The target is an acetyltransferase from Phaeocystidibacter marisrubri.

Target sequence: MFQAVLKDKPVYILGNSGHAWVVIDSMSVKPVGYLSMGVAEQNPYSLEYMGIETDVDLPVWSEDCQFVAGIGNNRVRRLAANAVRANGGVMTTVIDASARVSSSATISGGSYIGIGARINAFARIGEDCIINTNAIVEHECEVGDGSHIAPAAVLLGAVRVGAGTMIGANSVVKEGVRIGNDVQIGAGSVVLENVPDGETWVGNPARKLNK

Starting nanobody, numbered sequentially along the chain: QVQLVESGGGLVQAGDSLRLSCAASGRTSSNRLMGWFRQALGKEREFVAVIFTRSGITYYTDSVKGRFTISRDNAKNTVYLQMNSLKPEDTAVYYCARDVRYDSDGYFYEDSVDYWGQGTQVTVSS

Predicted starting complex, target first:
């Protein structure tokens, strides 16, 4: 079960830069304003600045409204979404009209399911995730909170991805592989084996980058 | 005015546990983040843990995950840091922090804290 943007409530977006603009273009109900750590230098959608998401004294906390995440950086997105929740706000998921999500899949709040994304049977998508343009999440995959499956990345069946992890664009993860928390998989990688928490792996086949 | 009073520091052996407390008083918080930073001799003050006091959601620096637990008692306006499996590397002055903010990369740093406690020394001998 997932939570989608409701038409009859105002929507506010976290962030107002590149990823936020991608999210806005996928929304059927456009946001009325934005929250961020400061006023955005570019404001192409003419959104009202509502303040910093950690501040307790914002008028939006007393409105019957909803919030969506528009921040590309995994750590910042998760922090900002949790600041909204700490102030009593509801984080809602945006699903692009061209995405296809299996009826047996579940998607938690605060996520973005992008243009052309495919989410298959019994997949479980956590809070504050990005399943980006043309990403494929095959049957029975699990994607932990705050993770980003980048454009055209493919998770084959029963892959498990931890929290806060980045699966780089155009990479593929072999069926059944377990990828830990806070992992970075470089773009174009072929991941054939489990990846421990906190590591960065690149290449075909993917190997740990020593740091 | 805002006052933060830490307690619970001391000298312990490696492997021991300590519990730090921080009682806050004064003006209403401008955000809902409280936490702990620490400063080892000759080093910058570094992030240890924060808690969103209303929701209870927590964040930790990597070196303390699984060993330290931050918690709160909102009725007493107090946060706690339970420190288990202490290592000599944990030796530092521990500072309570209130109205904590994160930077554009999502990191908690010294300059983003509005209010500090006086600090309490934790010393872990091998």
């Amino acid at each position: 079960m997932f939570q989608a943007v409701l038409k009859d409530k105002p929507v506010y977006i976290l962030g107002n830069s590149g990823h936020a603009w991608v999210v806005i273009d996928s929304m059927s109900v456009k946001p009325v304003g934005y929250l961020s750590m400061g006023v955005a230098e570019q404001n192409p959608y003419s959104l009202e600045y509502m303040g910093i998401e950690t501040d307790v004294d914002l008028p939006v906390w007393s409105e019957d409204c909803q919030f969506v995440a528009g921040i590309g950086n995994n750590r910042v997105r998760r922090l900002a979404a949790n600041a909204v929740r700490a102030n009593g706000g509801v984080m809602t998921t945006v699903i692009d009209a061209s995405a296809r999500v299996s009826s047996s899949a579940t998607i938690s709040g605060g996520s973005y399911i992008g243009i052309g994304a495919r989410i298959n049977a019994f997949a479980r998508i956590g809070e504050d995730c990005i399943i980006n343009t043309n990403a494929i999440v095959e049957h029975e995959c699990e994607v932990g909170d705050g993770s980003h499956i980048a454009p055209a990345a493919v998770l084959l069946g029963a892959v498990r991805v931890g929290a806060g992890t980045m699966i780089g664009a155009n990479s593929v993860v072999k069926e059944g592989v377990r990828i830990g928390n806070d992992v970075q998989i470089g773009a174009g990688s072929v991941v054939l084996e489990n990846v421990p928490d906190g590591e960065t792996w690149v290449g075909n086949p993917a190997r740990k980058l020593n740091k | 005015q805002v006052q933060l009073v830490e307690s619970g520091g001391g000298l312990v052996q490696a492997g021991d546990s300590l519990r730090l407390s921080c009682a806050a008083s004064g003006r209403t918080s401008s955000n809902r983040l409280m936490g702990w930073f620490r400063q080892a001799l000759g080093k910058e003050r570094e992030f240890v843990a924060v808690i969103f006091t209303r929701s209870g959601i927590t964040y930790y620096t990597d070196s303390v995950k699984g060993r330290f637990t931050i918690s709160r008692d909102n009725a007493k306006n107090t946060v706690y840091l339970q420190m288990n499996s202490l290592k000599p590397e944990d030796t530092a002055v521990y500072y309570c922090a209130r109205d904590v903010r994160y930077d554009s990369d999502g990191y908690f740093y010294e300059d983003s804290v509005d209010y500090w406690g006086q600090g309490t020394q934790v010393t872990v001998s091998s």

All structures and binding effects described here are computed, and none has been measured.

Problem: What happens when the starting nanobody, the first parent, takes N31S in CDR1 and G106Y in CDR3?

Solution: Predicted binding is much weaker, and the design has no reliable pose. In the parent, binder Asn31 rests against target Thr54, and the backbone of Gly106 hydrogen-bonds to target Arg75. A tyrosine ring may crowd that close approach, although the shorter side chain at 31 could also matter. The parent stays.

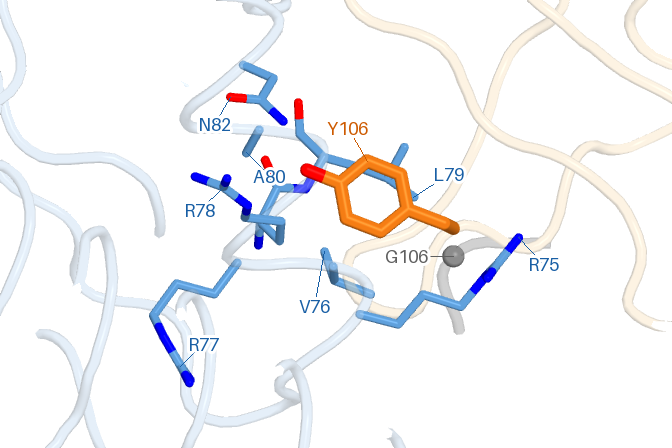
G106Y near target Arg75, Val76 and Leu79, with the old side chain gray, the new one orange and target residues blue. Dashes in these pictures mark polar contacts in a single prediction; a bond that most other predictions lack is treated as absent in the text.

Problem: How does the parent respond to F52Q, I57V and Y59Q, all in CDR2?

Solution: The design is a poorer predicted binder and is dropped. Binder Phe52 lies on the target helix at Asn82, Ala83 and Ala86, whereas Gln52 offers a hydrogen bond to Asn87 instead. Val57 loses the hold of Ile57 on Asn82. Gln59 only grazes the helix, where Tyr59 covers Leu79 and hydrogen-bonds to Asn82.

Elsewhere, binder Leu33, Arg54 and Arg101 gain contacts with target Thr54, Val56 and Met37, respectively, while Tyr102 leaves Thr54 and Phe108 leaves Leu79. The gains apparently cannot make up for uncovering the helix.

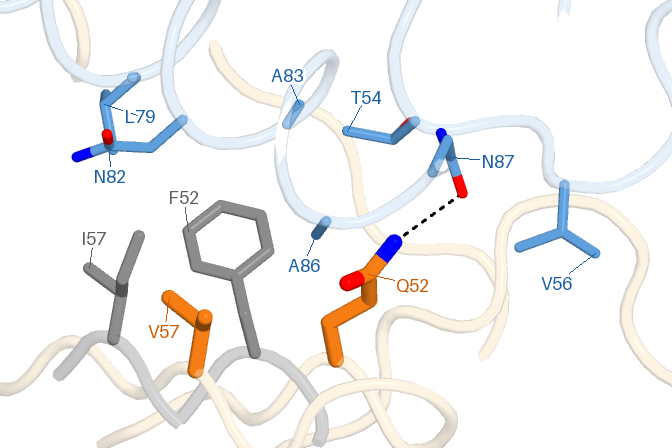
F52Q and I57V beside target Asn82, Ala83, Ala86 and Asn87.

Problem: What is the effect of S30M in CDR1 with Y102W and S104G in CDR3?

Solution: The combination is computed to be highly unfavorable, with no dependable pose, so the parent stands. Binder Tyr102 sits against target Met37, Thr54 and Leu79 and hydrogen-bonds to Glu53. Tryptophan is larger and lacks the hydroxyl, so it may fit badly. The other replacements cloud the cause: Ser30 shares a backbone hydrogen bond with target Val56, and Ser104 brushes Val76.

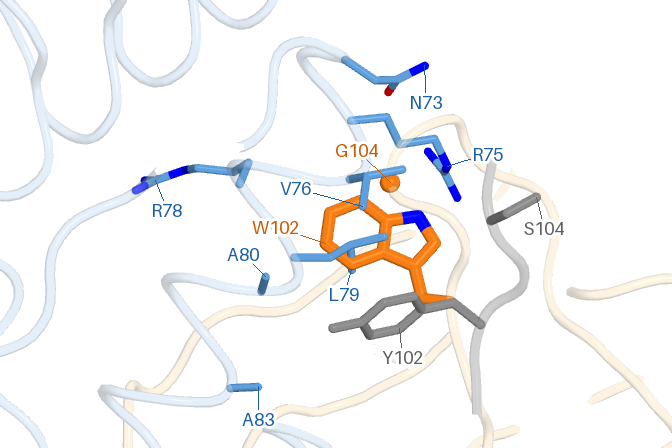
Y102W and S104G near target Arg75, Val76 and Leu79.

Problem: How do N31T in CDR1 and Y102I in CDR3 fare together?

Solution: They give a far poorer predicted binder that cannot be placed with confidence, and neither is kept. Isoleucine at binder position 102 is hydrophobic, but it has neither tyrosine's reach nor a side-chain donor for target Glu53. Thr31 may also disturb the contact Asn31 makes with target Thr54.

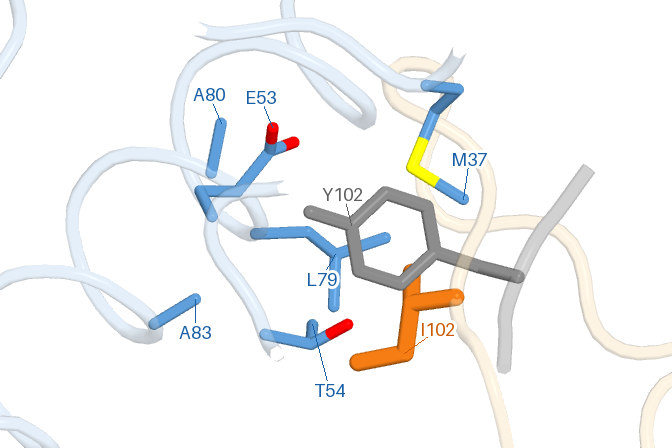
Y102I among target Met37, Glu53, Thr54 and Leu79.

Problem: What follows from R54N and I57S in CDR2?

Solution: Predicted binding is about the same, and the parent is retained. Binder Arg54 only skims target Ala86, Asn87 and Gly88, and Asn54 makes similarly light contact. Ser57 gives up most of the packing of Ile57 on target Asn82. With no clear net cost, neither original side chain appears essential in this parent.

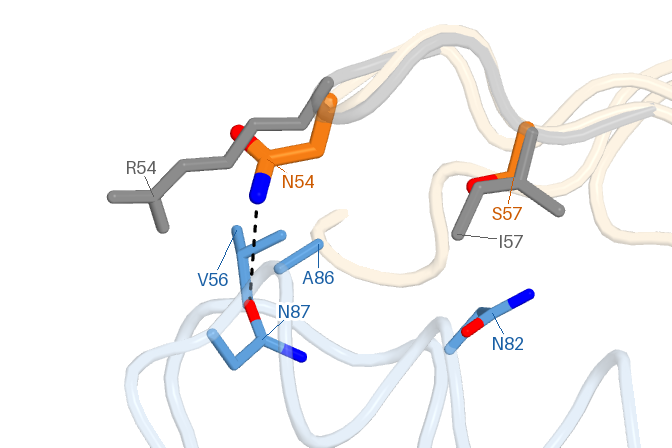
R54N and I57S beside target Val56, Asn82, Ala86 and Asn87.

Problem: What comes of I57V in CDR2 with R101Y and Y102F in CDR3?

Solution: Predicted binding is far weaker, no convincing pose emerges, and the design is set aside. Binder Phe102 keeps the ring but lacks the hydroxyl suited to target Glu53. That is a plausible cause, though Val57 also shortens a side chain touching target Asn82, and Tyr101 replaces an arginine lying loosely by Ile52 and Thr54.

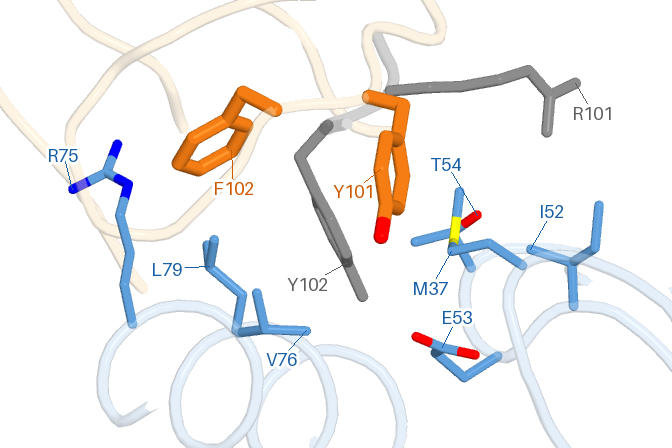
R101Y and Y102F near target Met37, Ile52, Glu53 and Thr54.

Problem: What do F52Y in CDR2 and G106F in CDR3 do?

Solution: This pair is computed to be strongly unfavorable and leaves the pose uncertain, so the parent remains. Binder Tyr52 would bring a hydroxyl toward the nonpolar patch of target Ala83 and Ala86. Phe106 would add a ring where the glycine backbone meets target Arg75. Either could spoil the fit.

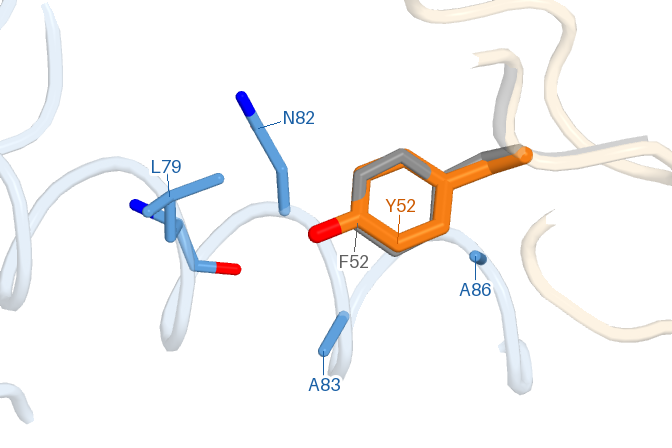
F52Y against target Leu79, Asn82, Ala83 and Ala86.

Problem: How does the design with N31H in CDR1 and G106Y in CDR3 compare with the parent?

Solution: It is a much poorer predicted binder, lacks a trustworthy pose and is discarded. Binder His31 changes the side chain resting on target Thr54. Tyr106 has now accompanied both serine and histidine at 31 with the same result, which suggests crowding near target Arg75, though Asn31 is lost both times too.

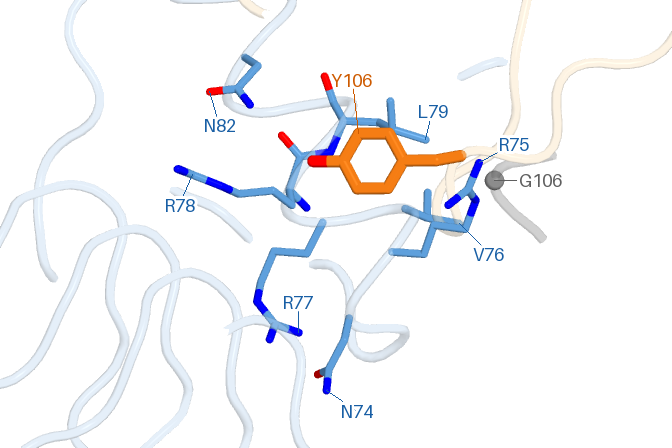
G106Y beside target Arg75, Val76, Arg78 and Leu79.

Problem: What results from L33Q in CDR1, I57K in CDR2 and D105V in CDR3?

Solution: Predicted binding is much weaker, with no settled pose, and the parent is unchanged. Binder Ile57 lies on target Asn82, but Leu33 hardly reaches Thr54, and Asp105 only brushes Asn73, Arg75 and Val76. These modest contacts do not explain so large a loss.

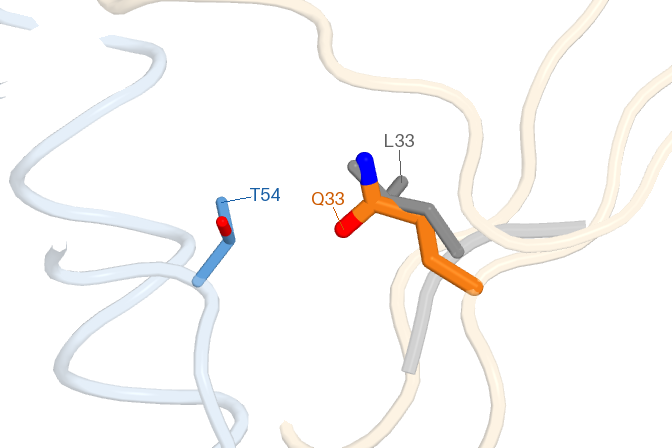
L33Q next to target Thr54.

Problem: What happens with two tryptophans in CDR3, Y102W and G106W?

Solution: The replacements are computed to be very unfavorable, yield no reliable pose and are not adopted. In the parent, binder Tyr102 hydrogen-bonds to target Glu53 and Gly106 to Arg75. Two large indole rings probably demand more room than this part of the interface has, though their effects cannot be separated.

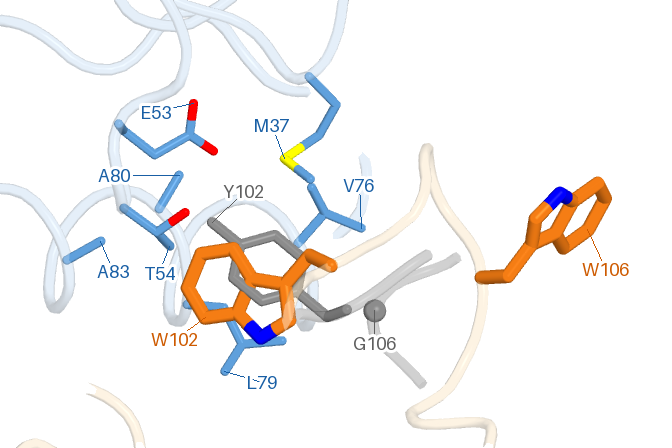
Y102W and G106W among target Met37, Glu53, Val76 and Leu79.

Problem: What is the outcome of R32L in CDR1, S55V in CDR2 and R101D in CDR3?

Solution: The design is a better predicted binder and becomes the parent. Binder Arg32 touches target Val56 and hydrogen-bonds to Asn87. Leu32 gives up that bond but spreads over Val56, Ala83 and Ala86, a nonpolar patch that suits it. Val55 keeps the contact of Ser55 with Ala86, using a more hydrophobic side chain.

Binder Asp101 hydrogen-bonds to target Thr54, which Arg101 only skims. Meanwhile Ser30 loses its backbone bond to Val56, and Asn31 leaves Thr54. Better nonpolar packing may explain the gain, but the credit belongs to the set.

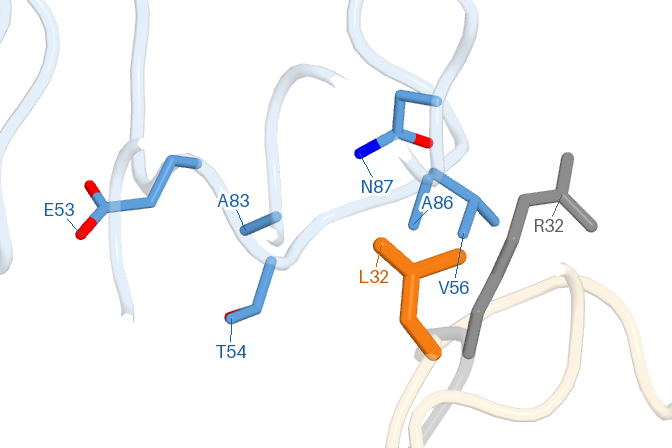
R32L beside target Val56, Ala83, Ala86 and Asn87.

Problem: How does this parent take R54I and Y59G in CDR2?

Solution: Predicted binding is far weaker, so both are dropped. Binder Arg54 now lies against target Val56, whereas Ile54 just grazes Ala86. Gly59 has no lasting contact, forfeiting both the packing of Tyr59 on target Leu79 and its hydrogen bond to Asn82. Losing the tyrosine is the likelier cause, since position 54 tolerates asparagine in the earlier parent.

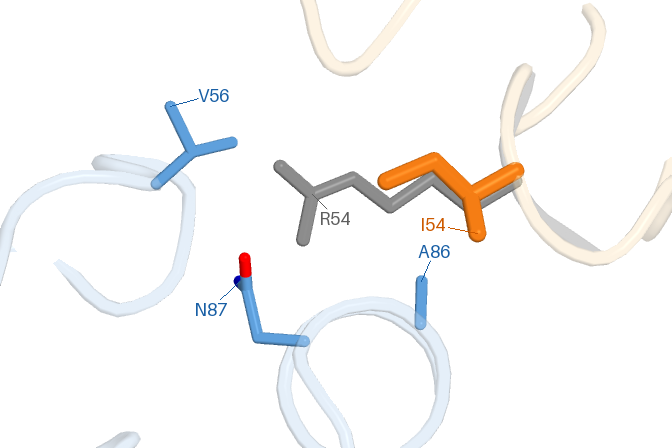
R54I near target Val56, Ala86 and Asn87.

Problem: What do Y59E in CDR2 and Y102F in CDR3 produce?

Solution: The result is a much poorer predicted binder with no credible pose, and the parent holds. Binder Glu59 puts a charge where a ring covers target Leu79, and Phe102 cannot offer a hydroxyl to Glu53. Two residues that combine packing with hydrogen bonding change at once, so neither can be singled out.

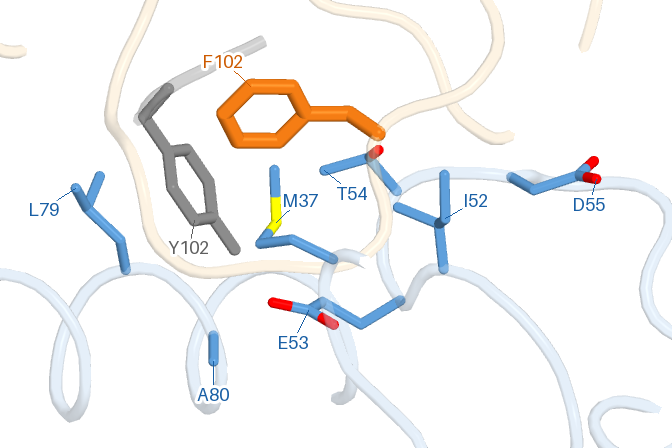
Y102F among target Met37, Glu53, Thr54 and Leu79.

Problem: What is the effect of D101R and D105E in CDR3?

Solution: The pair is computed to be favorable and is carried forward as the new parent. Binder position 101 returns to arginine, trading a hydrogen bond with target Thr54 for packing on Met37. Glu105, one methylene longer than the loosely placed aspartate, hydrogen-bonds to target Asn73 and, through the backbone, to Arg75.

In CDR1, Ser30 regains its backbone bond to target Val56, and Asn31 both touches and hydrogen-bonds to Thr54. The gain may be spread across both loops, and it shows that Asp101 is dispensable here.

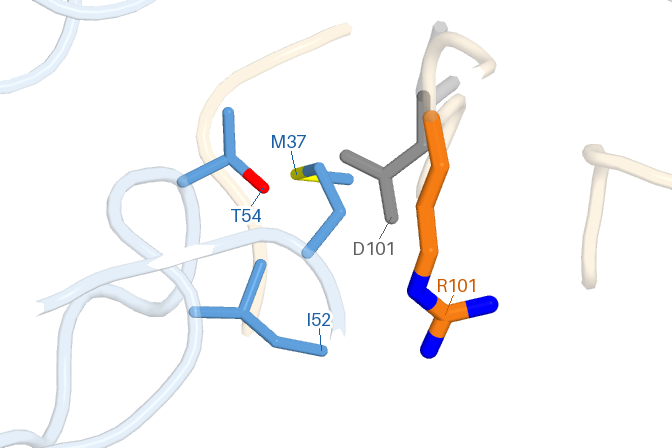
D101R beside target Met37, Ile52 and Thr54.

Problem: How does the design fare with L32Y in CDR1 plus S104F and G106R in CDR3?

Solution: Predicted binding is much weaker and the pose is unresolved, so the parent is kept. Binder Leu32 now nestles among target Thr54, Val56, Ala83, Ala86 and Asn87, with a backbone bond to Thr54, and tyrosine may not fit there. Ser104 and Gly106 lightly touch the helix around target Val76. Phe104 adds bulk, and Arg106 would bring both bulk and like charge near target Arg75.

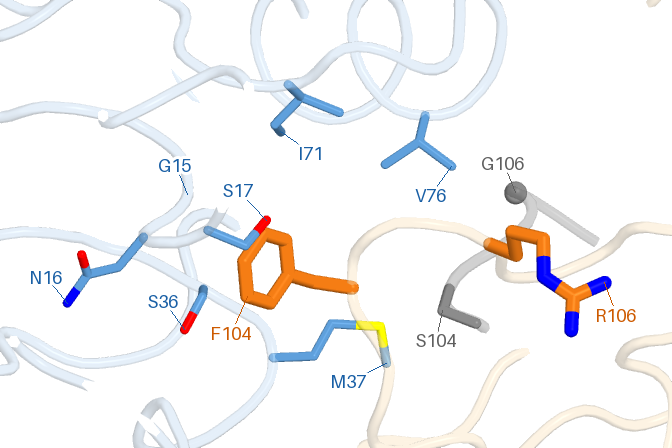
S104F and G106R with target Asn16, Met37, Ile71 and Val76.

Problem: What comes of I57A in CDR2 and Y102N in CDR3?

Solution: This design is computed to be highly unfavorable, has no dependable pose and is left behind. Binder Asn102 can form hydrogen bonds but is probably too short to span target Met37, Glu53, Thr54 and Leu79 as tyrosine does. Ala57 has less to offer target Asn82, but the earlier tolerance of serine there makes position 102 the stronger suspect.

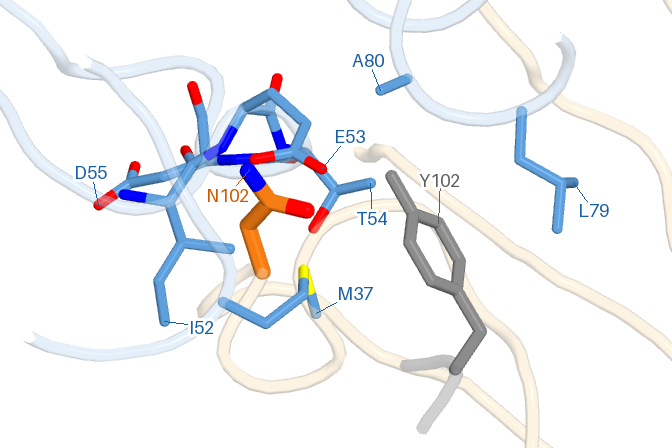
Y102N among target Met37, Glu53, Thr54 and Leu79.

Problem: What happens with S30G in CDR1 and I57R in CDR2?

Solution: Predicted binding is stronger, and this design becomes the parent. Like isoleucine, binder Arg57 lies against target Asn82, but it also hydrogen-bonds to it and forms a salt bridge with Glu127, despite the nearby positive charge of Arg85. Framework Lys65 gains a salt bridge with target Asp182.

In CDR1, Gly30 loses the backbone bond to target Val56, Asn31 leaves Thr54, and Leu32 loses its backbone bond to Thr54. The new charge pairs plausibly outweigh these losses, although Arg57 is never tested alone.

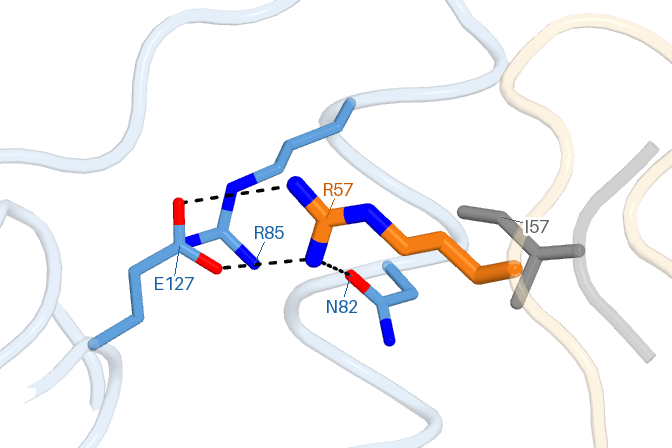
I57R with target Asn82, Arg85 and Glu127.

Problem: What follows from L32R in CDR1 and F108Y in CDR3?

Solution: The design is a far poorer predicted binder without a reliable pose, and the parent stays. Binder Arg32 puts a charge where leucine rests on target Thr54, Val56 and Ala86, and Tyr108 adds a hydroxyl to the ring lying on Leu79. The starting nanobody accommodates Arg32, so the loss may reflect Tyr108 or the changed surroundings of position 32.

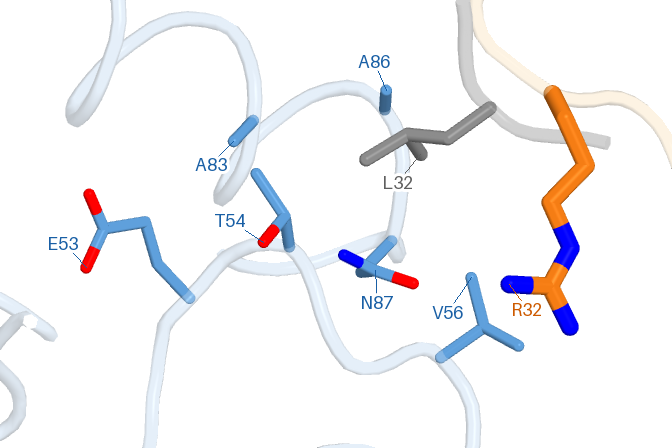
L32R beside target Thr54, Val56, Ala83 and Ala86.

The best design overall carries S30G, R32L, S55V, I57R and D105E. It is a far better predicted binder than the starting nanobody, and its interface is modelled with confidence.

Final sequence: QVQLVESGGGLVQAGDSLRLSCAASGRTSGNLLMGWFRQALGKEREFVAVIFTRVGRTYYTDSVKGRFTISRDNAKNTVYLQMNSLKPEDTAVYYCARDVRYDSEGYFYEDSVDYWGQGTQVTVSS

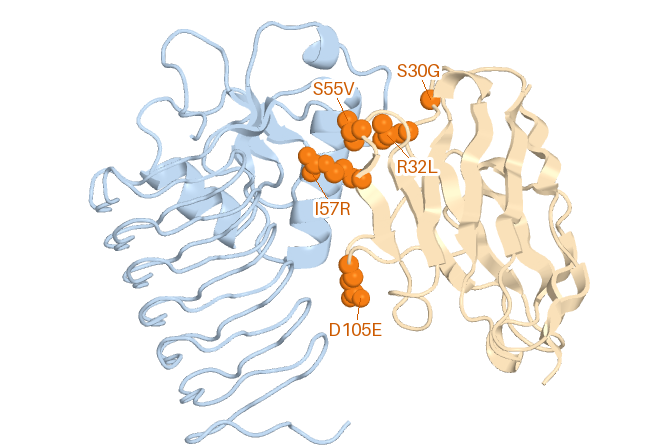
The final complex, with the target pale blue, the binder pale orange and the side chains that differ from the start shown as orange spheres.

The predictions favor a binder that covers the target helix from Arg75 to Ala86 with well-fitted nonpolar side chains. Binder Phe52 lies over Leu79, Asn82, Ala83 and Ala86, and Phe108 also rests on Leu79. Medium or small hydrophobic residues suit the neighboring surface, with Leu32 on Thr54, Val56 and Ala86, and Val55 on Arg85 and Ala86. Tyrosine is favored where packing and hydrogen bonding coincide: Tyr59 at target Leu79 and Asn82, and Tyr102 at Met37, Thr54, Leu79 and Glu53.

Around this core, the predictions favor long positive side chains that reach target acids, Arg57 to Glu127 and Lys65 to Asp182. Target Arg75 is held by binder Tyr107 and a backbone hydrogen bond from Glu105. The polar contacts of CDR1 seem expendable.

The changes to avoid are bulk at binder position 106, replacement of Tyr59 or Tyr102, and added polarity at Phe52 or Phe108. Every design containing one of these is a poorer predicted binder, though each also carries other replacements, so the warnings rest on patterns rather than isolated tests.